Target, a lipocalin-like domain-containing protein from an Acidobacteriota bacterium: MLAMSVVPSSVRAACTNHTGAGTWGFSTSGSIPAIGAVAATGIFTQDVSGKITGKQTRSLNGDIADETFTGTGTINPDCTGTATIQVFESGVLVRTTTLNVVYDDGGREARAVFTSLVLADGTSLPTIITFEARRVFPKKSD

Starting binder, an antibody Fv: VH: QVQLQQPGAELVQPGTSVRLSCKASGYPFTYFPMHWVKQRPGQGLEWIGEILIYFKQINYNEKFKTKATLTVDKSSSTAYMQLSSLTSEDSAVYYCTRKDAKTLAFAYWGQGTLVTVSA VL: DIQMTQSPASLSASVGETVTITCRASGNIGNRLAWYQQKQGKSPQLLVYNANKLADGVPSRFSGSESGTQYSLKINSLQPEDFGSYYCQHNYELPFTFGSGTKLELK

The site on the target spans strands and loops. The strands mix charged residues (Arg58, Asp63, Glu67, Glu89, Arg95) with hydrophobic ones such as Leu60, Val92, Val94 and Leu119. The loops supply Ile32, Ala34, Ile35, Ala120 through Thr123, and Leu125.

All structures and binding changes here are computed, not measured. Numbering is sequential along each chain and follows no antibody scheme. The starting Fv, which has no reliable predicted pose, is the first baseline.

Round 1 tries heavy-chain Pro33→Asn + Tyr54→Glu, in CDR-H1 and CDR-H2. Neither old residue has contacts that can be assigned. The predicted outcome for engagement of the target is a loss. The pose stays uncertain, so no contact explains it, and the pair is dropped.

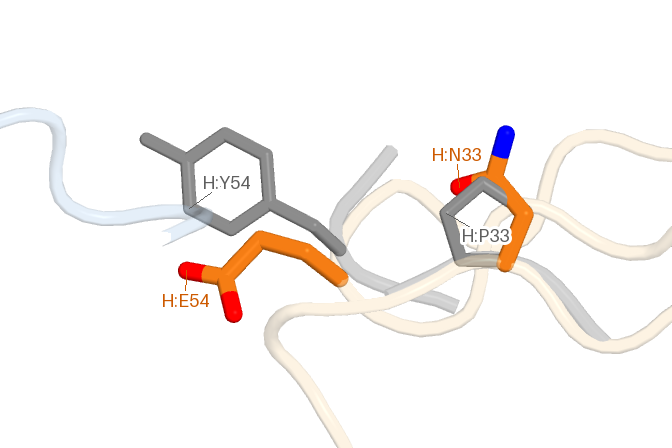
Heavy-chain Pro33→Asn + Tyr54→Glu, with the old binder laid onto the new pose, old side chains gray and new ones orange; target residues, blue in other close-ups, are too distant to draw. Here and below, any dashes link polar atoms that lie close in one sampled model; a bond that most other predictions lack is treated as absent in the text.

Round 2 is heavy-chain Phe55→Tyr, adding a hydroxyl to a CDR-H2 ring with no defined partners. Versus the baseline, the variant is predicted to bind worse. It offers no dependable interface to interpret and is not kept.

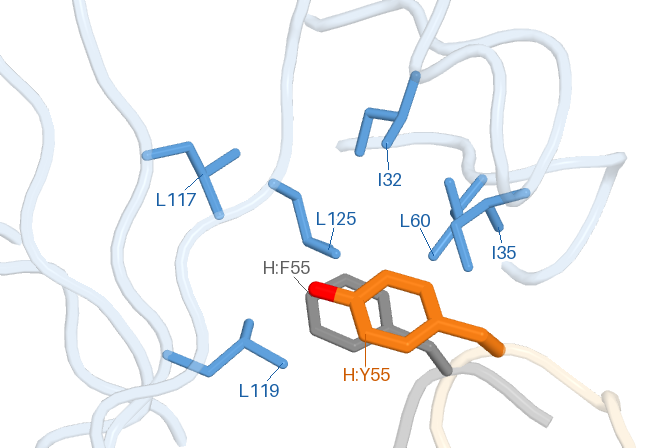
Heavy-chain Phe55→Tyr with target Ile32, Ile35, Leu60, Leu117, Leu119 and Leu125.

Round 3 pairs heavy-chain Phe55→Leu + Lys56→Arg, CDR-H2 neighbours whose contacts are likewise unresolved. Put simply, the binder is expected to stick about as before. The swaps conserve hydrophobicity and positive charge, but the pose remains unsettled. The baseline stays.

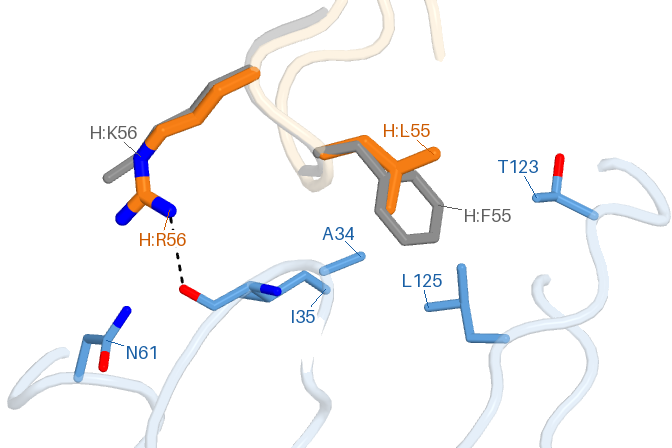
Heavy-chain Phe55→Leu + Lys56→Arg, with the old binder overlaid on the new pose, near target Ala34, Ile35, Asn61, Thr123 and Leu125.

Round 4 combines heavy-chain His35→Phe + Tyr54→Ser, making a CDR-H1 ring nonpolar and removing a CDR-H2 ring, neither with known partners. The computed effect on engagement is a loss. Placement is again too uncertain to suggest why, and both swaps are discarded.

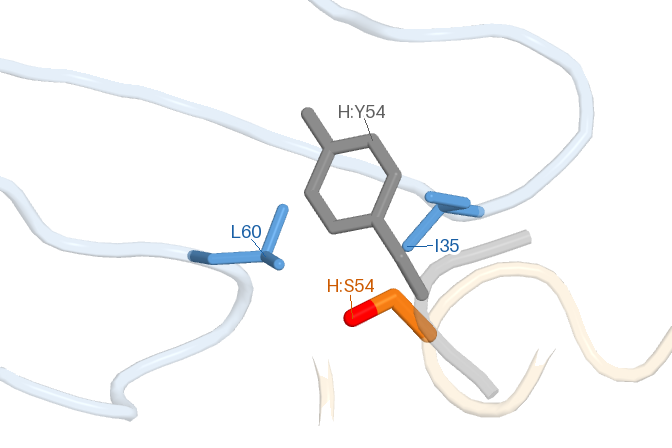
Heavy-chain Tyr54→Ser, with the old binder overlaid on the new pose, near target Ile35 and Leu60.

Round 5 is heavy-chain Lys99→Arg in CDR-H3, where the lysine has no assignable contacts. Against the baseline, the variant is predicted to bind far better. A defined pose appears, with Arg99 resting against target Asp121 and hydrogen-bonding to target Thr123. Since the charge is unchanged, the gain probably reflects arginine's longer reach and its broad guanidinium group, rich in hydrogen-bond donors. This becomes the baseline.

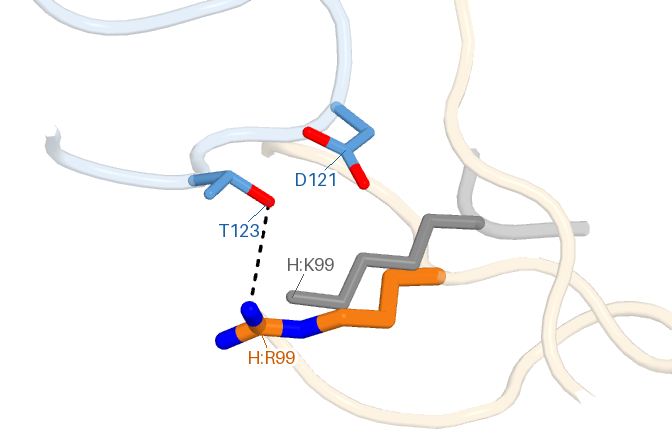
Heavy-chain Lys99→Arg with target Asp121 and Thr123.

Round 6 tries heavy-chain Phe32→Arg + Leu52→Phe. Phe32, in CDR-H1, lies against target Ala120 and Asp121, while Leu52, in CDR-H2, meets target Leu125. In short, the modelled binder sticks far less tightly.

Arg32 only grazes target Val92, Leu93 and Ala120, and Phe52 contacts target Leu119. Heavy-chain Lys56 gains a salt bridge to target Asp63, but heavy-chain Tyr54 loses hydrogen bonds to target Arg58 and Glu89, and heavy-chain Arg99 loses its packing against target Asp121. The interface seems to shift, though neither swap can be blamed alone. Both are dropped.

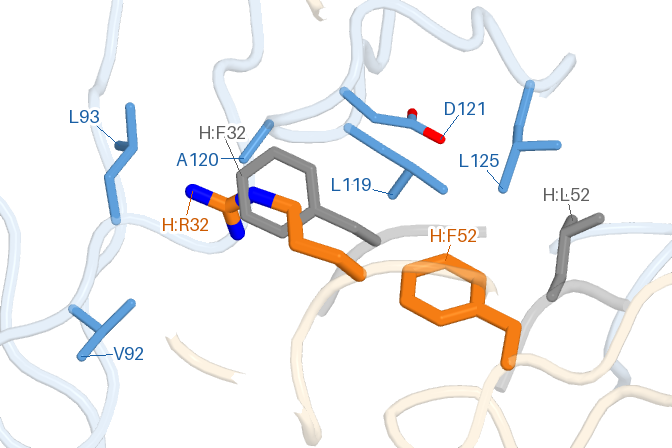
Heavy-chain Phe32→Arg + Leu52→Phe with target Val92, Leu93, Leu119, Ala120, Asp121 and Leu125.

Round 7 repeats heavy-chain Phe55→Tyr, now alongside Arg99. The phenylalanine sits in a hydrophobic pocket of target Ile32, Ile35, Leu60, Leu119 and Leu125. The predicted result for engagement is a loss.

Tyrosine keeps target Ile35, Leu60 and Leu119 but gives up Ile32 and Leu125. Heavy-chain Leu52 also leaves target Leu125, and heavy-chain Tyr54 loses its hydrogen bond to target Glu67. In this background, accommodating the hydroxyl may unseat the loop. The baseline stands.

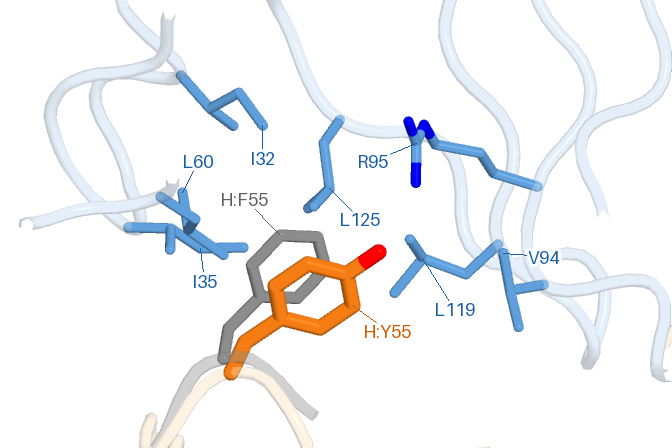
Heavy-chain Phe55→Tyr with target Ile32, Ile35, Leu60, Val94, Arg95, Leu119 and Leu125.

Round 8 is heavy-chain Tyr54→Trp. The tyrosine hydrogen-bonds to target Arg58, Glu67, Glu89 and Arg95, and also leans on Glu89. Versus the baseline, computed binding is far worse. Tryptophan touches target Arg58, Glu89, Val94, Arg95 and Leu119 but makes none of those bonds, and heavy-chain Leu52 loses target Leu125. Broader packing apparently cannot replace a hydroxyl that both donates and accepts hydrogen bonds within a charged cluster. Tyrosine stays.

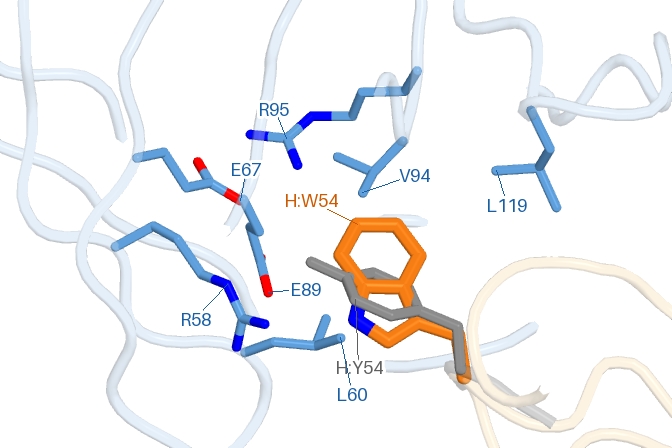
Heavy-chain Tyr54→Trp with target Arg58, Glu67, Glu89, Val94, Arg95 and Leu119.

Round 9 tries heavy-chain Tyr54→Ser, replacing the same bonded ring with a short hydroxyl side chain. Put simply, the binder is predicted to stick far less tightly. It can no longer be placed reliably. Serine is probably too short to reach the charged cluster, and the swap is set aside.

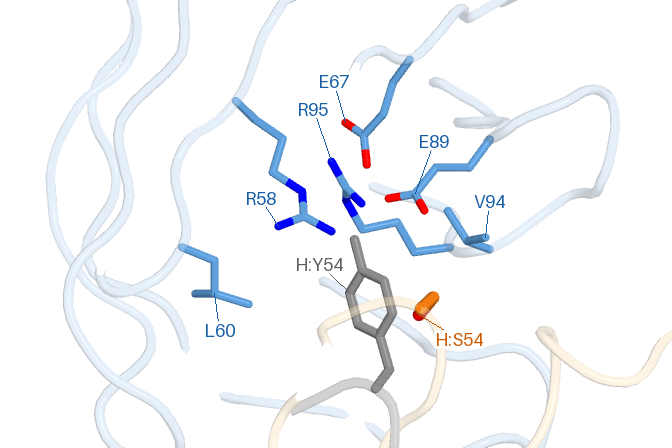
Heavy-chain Tyr54→Ser with target Arg58, Leu60, Glu67, Glu89, Val94 and Arg95.

Round 10 is heavy-chain Gln57→His in CDR-H2, where glutamine touches target Ile35. The predicted outcome for engagement is an improvement. Histidine keeps that contact, settles against target Ala34 and hydrogen-bonds to its backbone. The rigid ring plausibly offers this loop both a flat surface and a well-placed nitrogen. His57 joins Arg99 in the baseline.

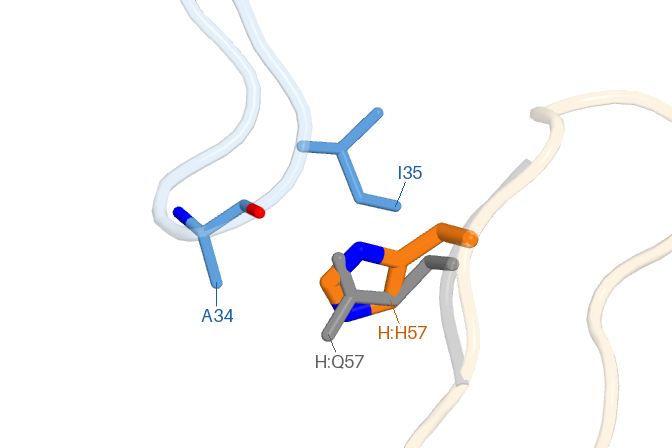
Heavy-chain Gln57→His with target Ala34 and Ile35.

Round 11 tries heavy-chain Phe55→Ile, replacing the ring that spans the hydrophobic pocket. Compared with the baseline, the variant is expected to bind far worse. Isoleucine reaches only target Ile35, which heavy-chain His57 now loses. Heavy-chain Tyr54 gives up its bonds to target Arg58 and Glu89, despite some new packing nearby. A smaller, branched side chain likely underfills the pocket. The swap is dropped.

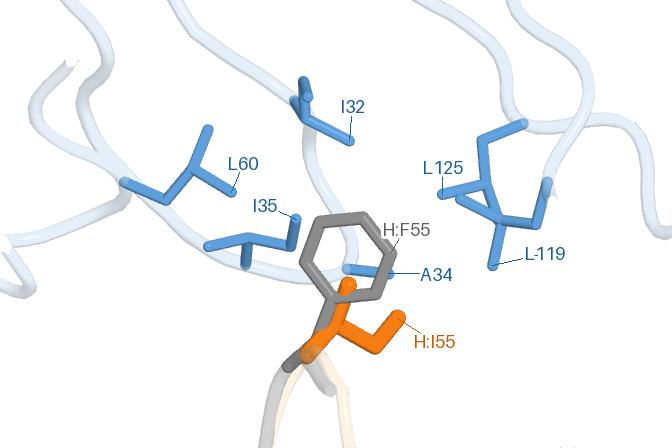
Heavy-chain Phe55→Ile with target Ile32, Ala34, Ile35, Leu60, Leu119 and Leu125.

Round 12 is heavy-chain Tyr31→Ile in CDR-H1, where tyrosine covers target Val92 and Val94. In brief, the modelled binder holds on far less tightly. Isoleucine retains only Val94, and heavy-chain Leu104 parts from target Gly122. Bridging both valines probably takes a broad ring. Tyrosine is retained.

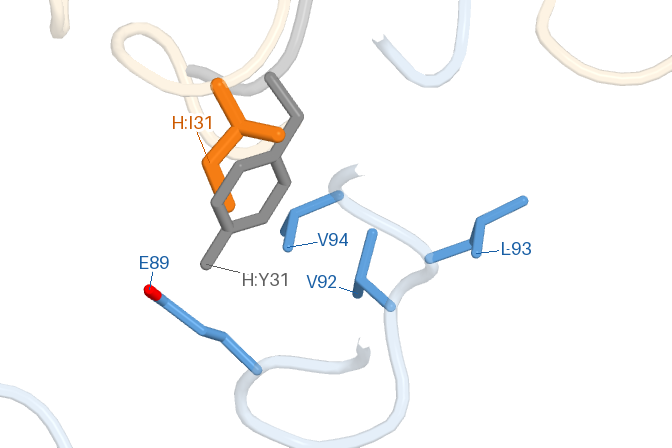
Heavy-chain Tyr31→Ile with target Glu89, Val92, Leu93 and Val94.

Round 13 tries heavy-chain Asp100→His in CDR-H3, where aspartate only brushes target Asp121. The computed outcome for engagement is a large loss. Histidine's contact is equally marginal, while heavy-chain Tyr31 gains packing and a hydrogen bond with target Glu89. These contacts do not explain the result. The baseline is unchanged.

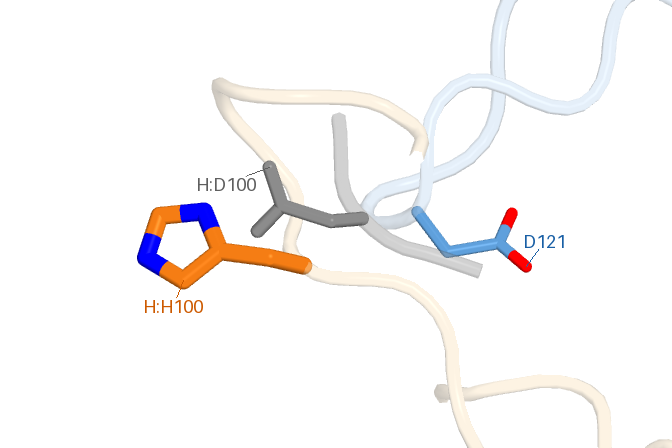
Heavy-chain Asp100→His with target Asp121.

Round 14 is heavy-chain Tyr54→Arg. Here tyrosine bonds to the charged cluster and rests against target Glu89 and Val94. Versus the baseline, predicted binding is far worse.

Arginine forms a salt bridge with target Glu89 but brings its positive charge close to target Arg58. Heavy-chain Arg99 trades its bond to target Thr123 for one to the Asp121 backbone, and heavy-chain Phe32 and Phe55 lose some packing. A cluster holding both charges seems better served by tyrosine's neutral hydroxyl. The swap is discarded.

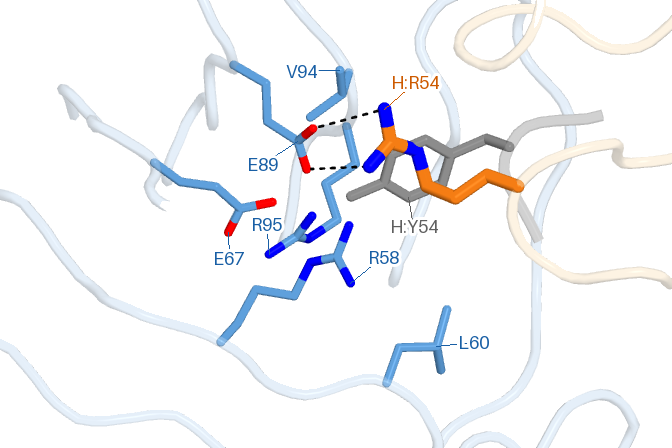
Heavy-chain Tyr54→Arg with target Arg58, Leu60, Glu67, Glu89, Val94 and Arg95.

Round 15 combines heavy-chain Tyr31→Asn + Phe55→Ile, replacing the rings on the target's valine pair and in its pocket. Put simply, the binder is expected to stick far less tightly.

Asn31 touches target Val92 and bonds to the Leu93 backbone but loses Val94. Ile55 reaches only target Ile35 and Leu60. Heavy-chain Tyr54 loses its bonds to target Arg58 and Glu67, although heavy-chain Lys56 pairs with target Asp63. Round 11 suggests that Ile55 could account for the loss, leaving Asn31's share unknown. Neither is kept.

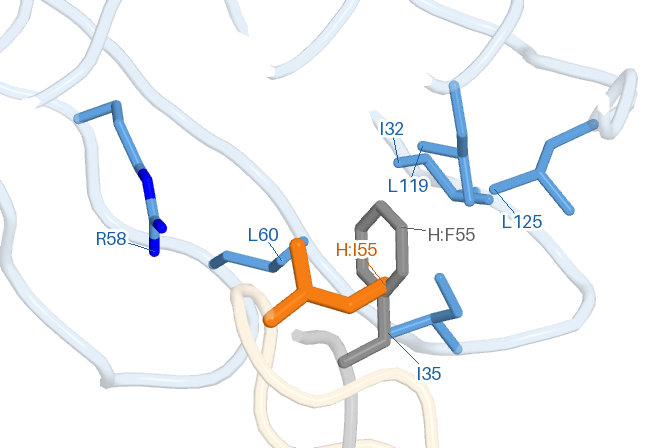
Heavy-chain Phe55→Ile with target Ile32, Ile35, Arg58, Leu60, Leu119 and Leu125.

Round 16 pairs heavy-chain Phe32→Tyr + Phe55→Tyr. Phe32 lies against target Ala120 and Asp121, and Phe55 fills the pocket. The predicted outcome for engagement is an improvement.

Both tyrosines keep all their predecessors' packing partners. Heavy-chain Lys56 gains the salt bridge to target Asp63, while heavy-chain Tyr54 loses its bond to target Arg95. Tyr55 alone fares worse in rounds 2 and 7, so its fit may depend on heavy-chain Tyr32, His57 or both. Neither swap is isolated on this baseline, and they are carried forward together.

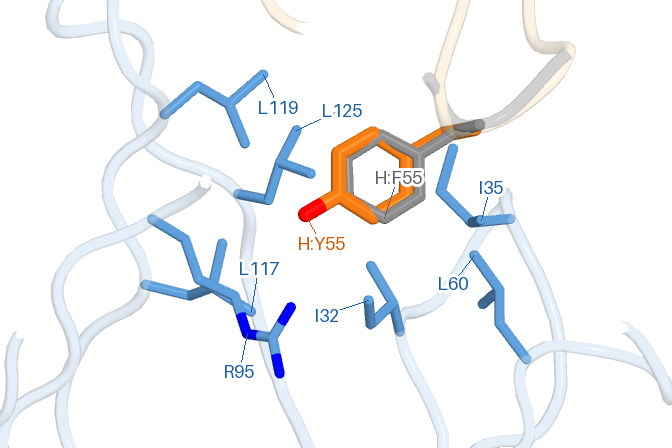
Heavy-chain Phe55→Tyr with target Ile32, Ile35, Leu60, Arg95, Leu117, Leu119 and Leu125.

The best design overall carries heavy-chain Phe32→Tyr + Phe55→Tyr + Gln57→His + Lys99→Arg: VH: QVQLQQPGAELVQPGTSVRLSCKASGYPFTYYPMHWVKQRPGQGLEWIGEILIYYKHINYNEKFKTKATLTVDKSSSTAYMQLSSLTSEDSAVYYCTRRDAKTLAFAYWGQGTLVTVSA VL: DIQMTQSPASLSASVGETVTITCRASGNIGNRLAWYQQKQGKSPQLLVYNANKLADGVPSRFSGSESGTQYSLKINSLQPEDFGSYYCQHNYELPFTFGSGTKLELK

It is predicted to bind far better than the start, through a confidently modelled interface with no light-chain contacts.

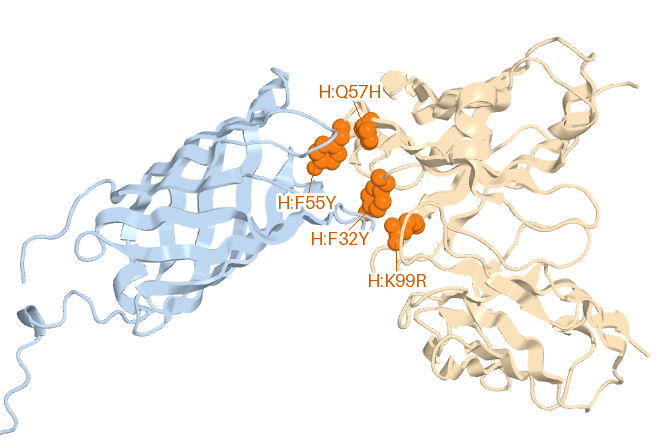
The whole final complex, with the target pale blue, the binder pale orange and the side chains that differ from the start as orange spheres.

For this target, the predictions favor heavy-chain arginine at position 99, the largest gain, reaching target Asp121 and Thr123. In CDR-H2 they favor tyrosine at 54 for the mixed-charge cluster, an aromatic ring at 55 for the hydrophobic pocket, and histidine at 57 against target Ala34 and Ile35. In CDR-H1 they favor tyrosine at 31 across target Val92 and Val94, and probably a ring at 32 against target Ala120 and Asp121. Tyrosine at heavy-chain 55 is favored only in the design that also has Tyr32 and His57.

They argue against tryptophan, serine or arginine at heavy-chain 54, isoleucine at 31 or 55, and histidine in place of Asp100. New packing or an extra salt bridge does not rescue predicted binding in any variant where heavy-chain Tyr54 loses its hydrogen bond to target Arg58.